A helical minibinder against a PPOX class enzyme

Our starting design is an 85-residue minibinder that lays its second helix across the target, a probable F420-dependent enzyme of the PPOX class from the Terrabacteria group. Every structure and every change in binding here comes from computation, not experiment.

The target: MAEIPEVFHDLLRSRAVAFVSTLGRSGAPQVTPLWFLWDGDRVRISLVEGRQKLRNLRRDPRIAVAIADPASPTFYLELRGVVSELVPDPGLELERAIAEKYTGGWEDVEPPGTTRYATSVIVERTTSQLGH

The starting design: DDDDDDDDDDDDNDEEELLSLEVQLAMLQAEMAKVEKQLEEAKAGGADSEDAENLIEWLEELQHILKYQIVRVEKEIREAERRAR

The two are predicted to dock like this:
């Protein structure tokens, strides 16, 4: 498991959007934007039941995550690895923490009946660049 | 001779902040309307390819992000309005 260099920890705490790649049925990659939470050790993501990303990860846990500073795009971090166990989050605990990070509070904007799963990125490799 | 520091800058800065936030909100709402239209069209066209599935997934994540961003900016507007009173 690779460590994330300390210089990127502020980026991981920032409101930068992650771009998350998973593998479809054919092995073809799918990439979408996603909010995330850095917990001091791992990048955590909240996934909606019924969405393609969750189906992909149940079949193949390989994942890549790219995060760049939108004010300085040459300052970026890419993580490659696998997701940990997909854990049901019926209280939306992770989603609340994520929303608080990006908006400063929790307001439930989810469609009624939305079910979410929490997971973490177990990092195997990283690529990164320090900006100027 | 020397003009004093403009003591009205605080009021002008508060009004500029509110106008900037209201412009941000309008831009987010316009982006949301585009995303919602594209999502409706993508779902109505039938998801018979990986490209269609990818587009729908992308648009759903954008819609989610935009919903939260709109809520954030609306909160900032309310706070700025309180400061301007």
């Amino acid at each position: 498991m690779a460590e994330i260099p300390e210089v990127f920890h502020d980026l991981l705490r920032s409101r930068a959007v992650a771009f998350v790649s998973t593998l479809g049925r054919s092995g073809a990659p799918q990439v979408t934007p996603l909010w995330f939470l850095w917990d001091g050790d791992r990048v955590r993501i909240s996934l909606v039941e019924g969405r393609q990303k969750l189906r992909n990860l149940r079949r193949d846990p390989r994942i890549a995550v790219a995060i760049a500073d939108p004010a300085s795009p040459t300052f970026y971090l890419e993580l490659r690895g696998v997701v940990s166990e997909l854990v049901p989050d019926p209280g939306l605990e992770l989603e609340r923490a994520i929303a608080e990070k990006y908006t400063g509070g929790w307001e439930d904007v989810e469609p009624p009946g939305t079910t979410r799963y929490a997971t973490s990125v177990i990092v195997e490799r990283t690529t990164s660049q320090l900006g100027h | 001779d020397d003009d004093d520091d403009d003591d009205d800058d605080d009021d002008d800065n508060d009004e500029e902040e509110l106008l900037s936030l209201e412009v941000q909100l309008a831009m987010l709402q316009a982006e949301m309307a585009k995303v919602e239209k594209q999502l409706e069209e993508a779902k109505a066209g039938g998801a018979d390819s990986e490209d269609a599935e990818n587009l729908i997934e992308w648009l759903e994540e954008l819609q989610h992000i935009l919903k939260y961003q709109i809520v954030r900016v609306e909160k900032e507007i309310r706070e700025a309005e309180r400061r301007a009173r």

Let's walk along that helix. The binder's Glu57, Glu60 and Glu61 face a basic patch formed by the target's Arg51 and Lys53. The binder's Trp58 rests on the target's strands at Phe19, Val31, Thr32 and Pro33. Further along, the binder's Ile65 and Tyr68 meet the target's Trp35, with Tyr68 also reaching a helix and the loop after it. All edits are to the binder.

1. With E61I, predicted binding is essentially unaffected. Glu61 forms salt bridges with the target's Arg51 and Lys53, whereas isoleucine packs against Thr32 and Pro33. New polar contacts also appear at the binder's His64, Arg72 and Lys75. These gains may offset the lost bridges, but we keep the starting design.

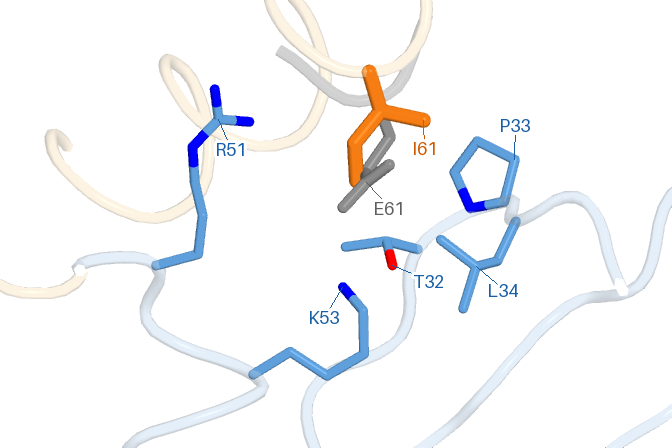
E61I beside the target's Thr32, Pro33, Arg51 and Lys53, with the old side chain gray, the new one orange and target residues blue. The close-ups each come from a single predicted structure, whose polar contacts are dashed; the discussion ignores those that don't recur across predictions.

2. E57K is predicted to destabilize the complex severely. Glu57 pairs with the target's Lys53, hydrogen-bonds to the backbone of Gln52 and Lys53, and packs against Thr32, Arg51 and Gln52. The mutant cannot be placed reliably. Lysine probably fails because it cannot accept those hydrogen bonds and brings positive charge to a positive patch.

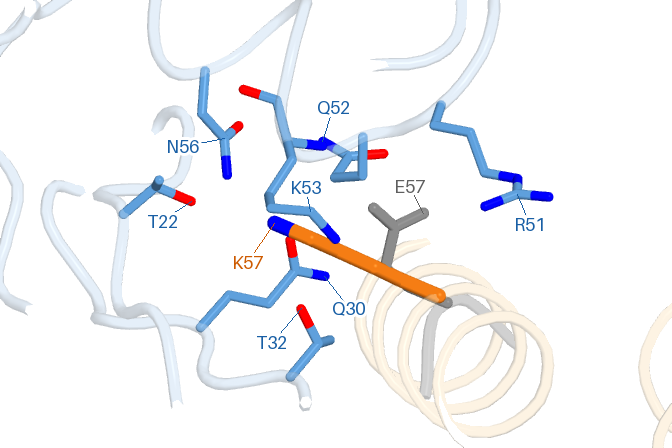
E57K, overlaid on the earlier pose, near the target's Arg51, Gln52 and Lys53.

3. N54L+E57D makes the binder bind worse in the model. Asn54 originally lies against the target's Gln30, and the mutant's position is uncertain. Aspartate keeps the charge at 57 but may be too short to reach the backbone, although the leucine could equally be responsible.

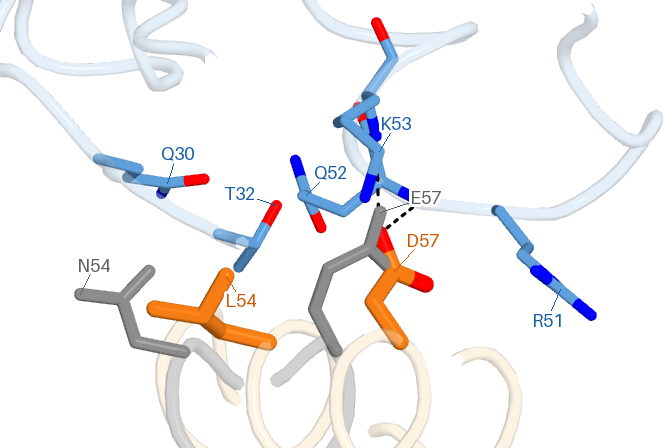
N54L+E57D with the target's Gln30, Gln52 and Lys53.

4. For H64R+K75D, predicted binding goes down. His64 hydrogen-bonds to the target's Glu95, and Lys75 to the backbone of Gly104. Aspartate cannot donate a hydrogen bond as lysine does, which may matter, but without a trustworthy structure or separate mutants we cannot assign the loss.

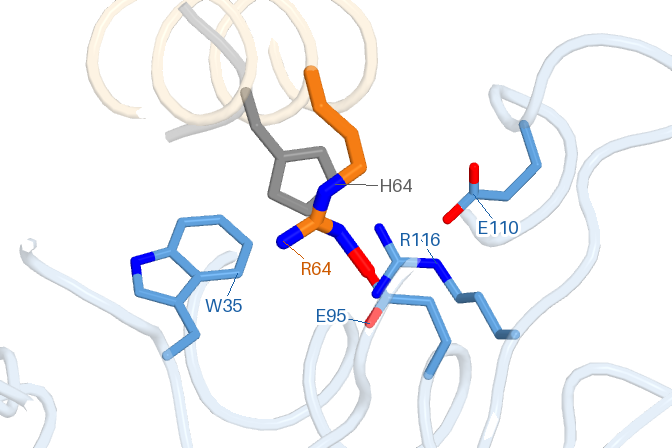
H64R among the target's Glu95, Glu110 and Arg116.

5. E57R+Y68M strongly disfavors binding in the prediction, and no clear arrangement emerges. Arginine reverses the charge facing the target's Lys53, while methionine removes the ring that Tyr68 sets against Trp35, Ala99, Thr103, Trp106 and Val109. The reversal echoes E57K, so we learn little about methionine itself.

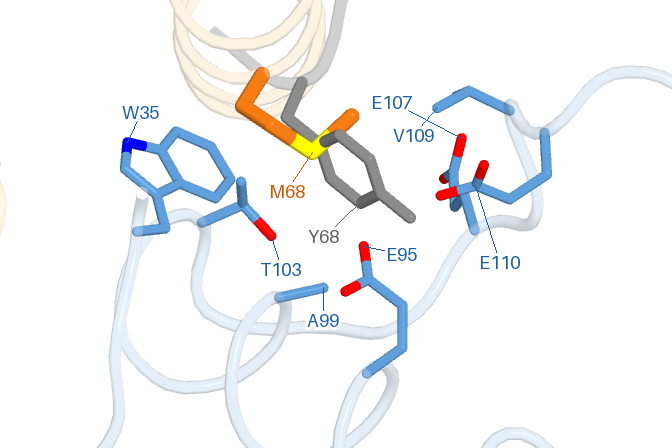
Y68M, overlaid on the earlier pose, near the target's Trp35, Ala99 and Val109.

6. Against the best design so far, H64W computes as about flat for binding. The histidine's hydrogen bond to the target's Glu95 gives way to tryptophan packing on Val109, Glu110 and Arg116. There seems to be room for a large ring, but no clear reward, and we leave it behind.

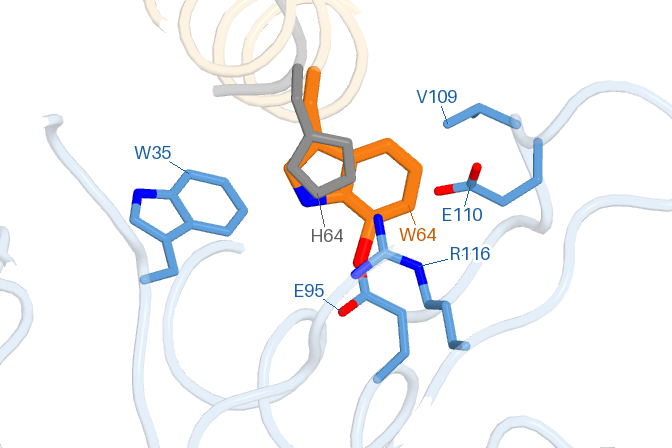
H64W with the target's Glu95, Val109, Glu110 and Arg116.

7. With E57R+E61Q, predicted binding suffers badly. Both glutamates that paired with the target's Lys53 are gone, and the model cannot settle on a complex. Since position 61 has already given up its charge without harm, the positive residue at 57 is the likelier cause.

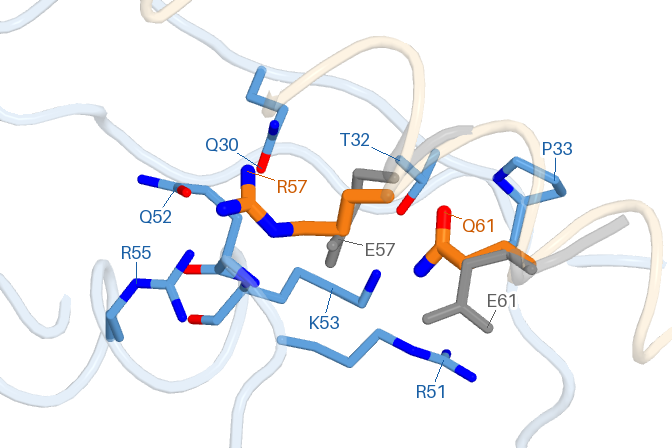
E57R+E61Q, overlaid on the earlier pose, facing the target's Arg51, Gln52 and Lys53.

8. E60Q+H64Q is predicted to stabilize the complex. Gln60 still packs on the target's Arg51, with a hydrogen bond replacing the salt bridge. Gln64 hydrogen-bonds to Glu110, where histidine bonded to Glu95. The binder's Tyr68 also gains packing on Glu95 and loses it on Thr103. Glutamine can both donate and accept hydrogen bonds, which may suit these oppositely charged partners. We cannot divide the credit, and both edits enter the best design so far.

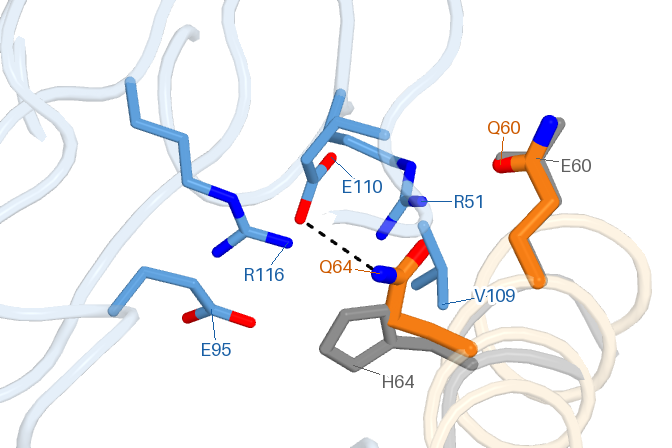
E60Q+H64Q with the target's Arg51, Glu95 and Glu110.

9. Q69R leaves the binder's expected binding much the same. Glutamine and arginine both lean on the target's Trp35, and the added charge finds no partner. We keep Gln69.

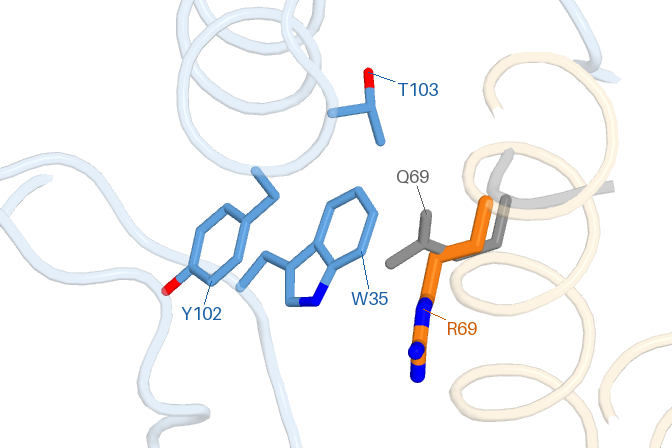
Q69R beside the target's Trp35, Tyr102 and Thr103.

10. For W58M+Q64N, computed binding drops steeply, and the binder's placement becomes unreliable. Methionine lacks the broad ring that covers the target's Phe19, Val31, Thr32 and Pro33, and asparagine may fall short of Glu110. Position 64 has accepted quite different side chains, so suspicion falls on 58, though this pair cannot establish that.

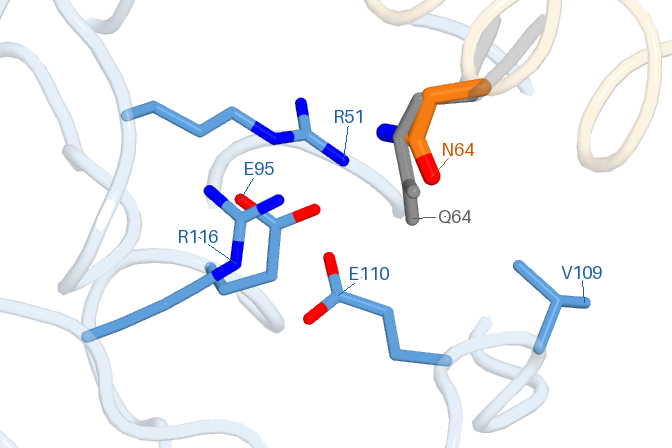
Q64N near the target's Glu95, Val109 and Glu110.

11. E53S+Q60L disfavors binding in the model. The binder's Glu53 only grazes the target's Gln52, and serine makes a hydrogen bond there. Leucine at 60 still packs on Arg51 but cannot hydrogen-bond to it. That lost bond, or the loss of negative charge near the basic patch, could outweigh the new contact.

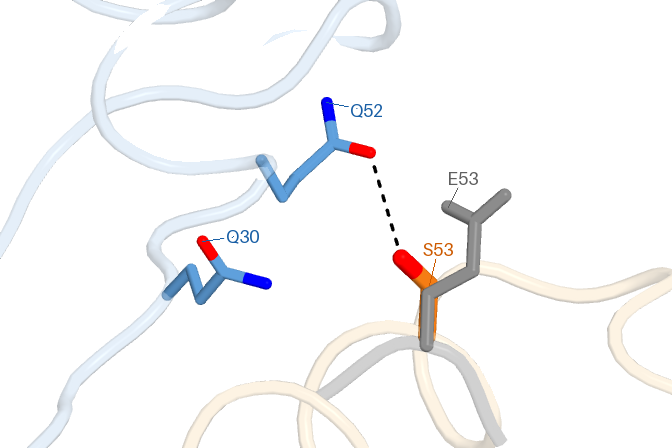
E53S with the target's Gln30 and Gln52.

12. Compared with the best design so far, Y68E computes as strongly negative for binding. Tyr68 at this stage packs among the target's Trp35, Glu95, Ala99, Trp106 and Val109, and hydrogen-bonds to Glu95 and Glu110. The mutant yields no dependable structure. A carboxylate presumably suits neither the nonpolar walls nor the acidic neighbors.

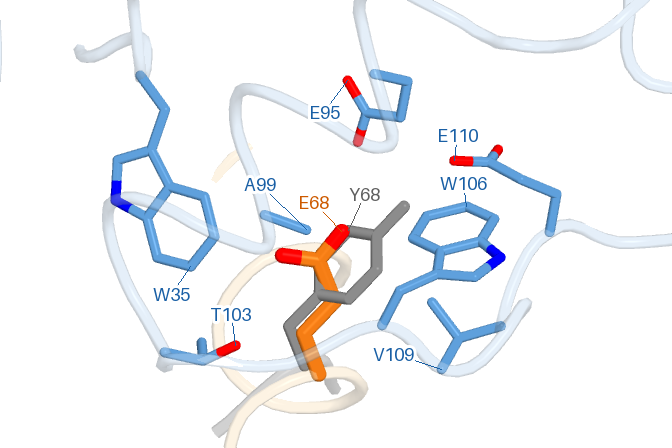
Y68E, overlaid on the earlier pose, among the target's Trp35, Glu95, Trp106 and Glu110.

13. With E50D+E61K, modelled binding suffers greatly, and how the chains meet is left unclear. Shortening Glu50 may cost its hydrogen bond to the target's Ser26, while Lys61 puts a positive charge beside Arg51 and Lys53. Repulsion would explain why this differs from the neutral isoleucine at 61, but neither edit is tested alone.

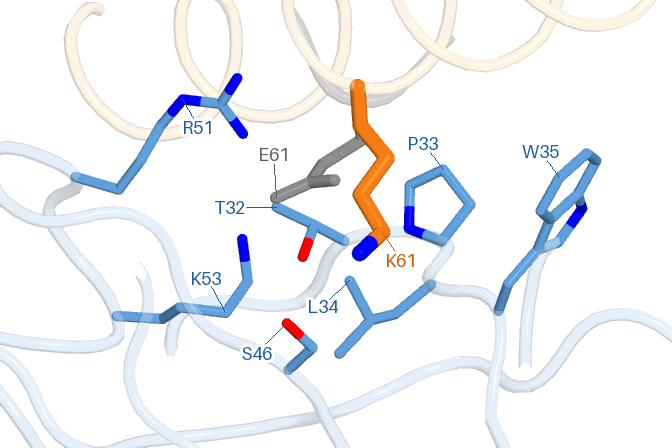
E61K, overlaid on the earlier pose, near the target's Pro33, Arg51 and Lys53.

14. I65M is predicted to make the complex more stable. Isoleucine touches only the target's Trp35, whereas methionine also reaches Pro33 and Leu34. A longer, unbranched side chain appears to fit this nonpolar stretch more fully. Met65 joins the best design so far.

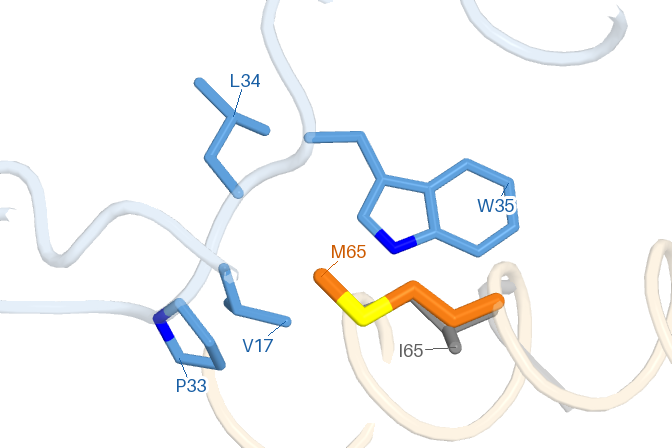
I65M with the target's Val17, Pro33, Leu34 and Trp35.

15. W58L makes the binder bind far worse, by prediction. Tryptophan spans the target's Phe19, Val31, Thr32 and Pro33, but leucine retains only Pro33. The binder's Glu61 and Leu62 lose their hold on that proline too. Being hydrophobic is apparently not enough here: the large ring seems to seat its neighbors as well, consistent with the earlier W58M pair.

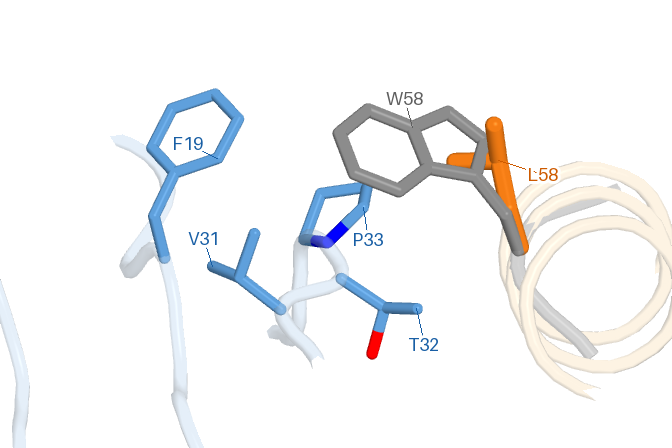
W58L over the target's Phe19, Val31, Thr32 and Pro33.

16. For K67R+Y68H, expected binding goes up. Arg67 keeps lysine's contact with the target's Val109 and extends to Pro111. His68 still packs on Trp35, Ala99, Trp106 and Val109 and hydrogen-bonds to Glu95, though it loses the packing on Glu95 and the bond to Glu110. A smaller polar ring thus appears acceptable, but the gain belongs to the pair, and we carry both forward.

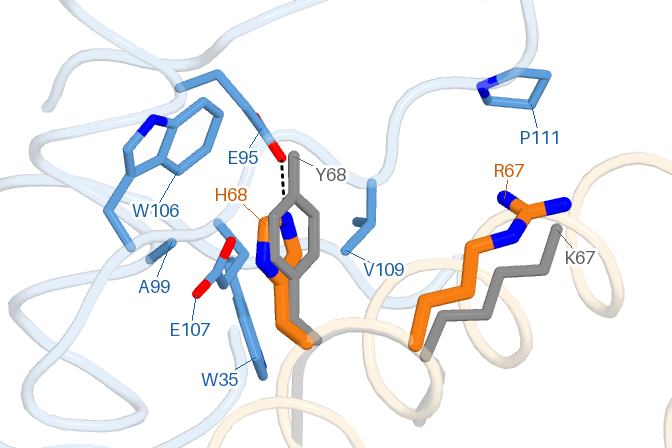
K67R+Y68H with the target's Trp35, Glu95, Trp106, Val109 and Pro111.

17. V71A has a roughly neutral influence on predicted binding. Valine touches Glu107 and Val109 in the target's loop, and alanine keeps only Glu107. This contact near the edge seems to contribute little. Val71 stays.

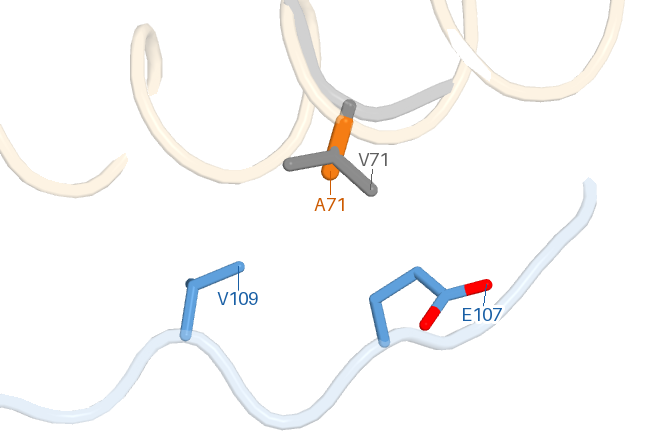
V71A beside the target's Glu107 and Val109.

18. Against the best design so far, M65E computes as sharply negative for binding. Methionine lies along the target's Pro33, Leu34 and Trp35, while the glutamate mutant has no convincing placement. Burying a charge on this nonpolar surface is probably costly, so we keep methionine.

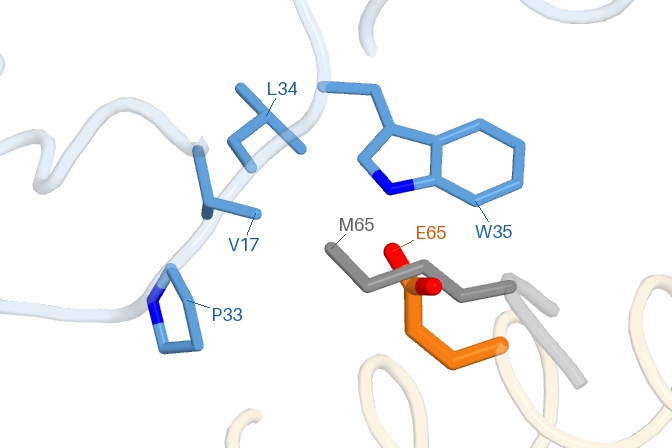
M65E near the target's Val17, Pro33, Leu34 and Trp35.

The best design overall is mutant 16, which carries E60Q+H64Q+I65M+K67R+Y68H. It is predicted to bind far better than the start, and its interface is modelled with confidence.

The final design: DDDDDDDDDDDDNDEEELLSLEVQLAMLQAEMAKVEKQLEEAKAGGADSEDAENLIEWLQELQQMLRHQIVRVEKEIREAERRAR

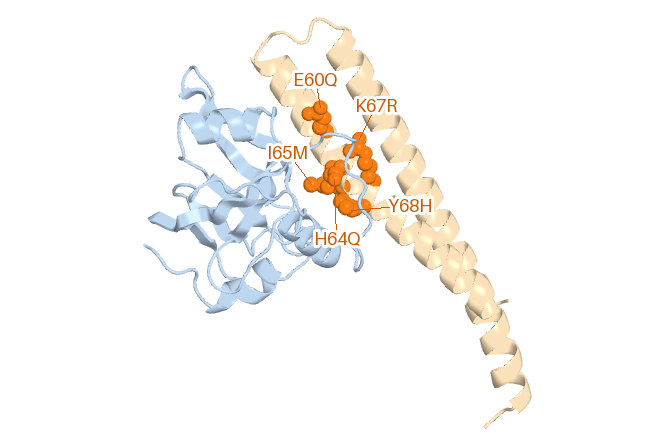
The final complex, with the target pale blue, the binder pale orange and side chains that differ from the start as orange spheres.

So what does this target want from a binder? The predictions favor an interface carried by positions 57, 58, 65 and 68. They favor glutamate at 57, against the backbone of the target's Gln52 and Lys53, and tryptophan at 58, covering the strands. At 65 they favor a long nonpolar chain such as methionine, and at 68 a ring that can hydrogen-bond, tyrosine or histidine, between the target's Trp35 and Glu95.

Around that core, they favor glutamines at 60 and 64 together, and arginine at 67 paired with histidine at 68. Positions 61, 69 and 71 each tolerate the single edit tried there. The predictions argue against positive charge at 57 and probably at 61, against shrinking Trp58, and against an acidic side chain at 65 or 68.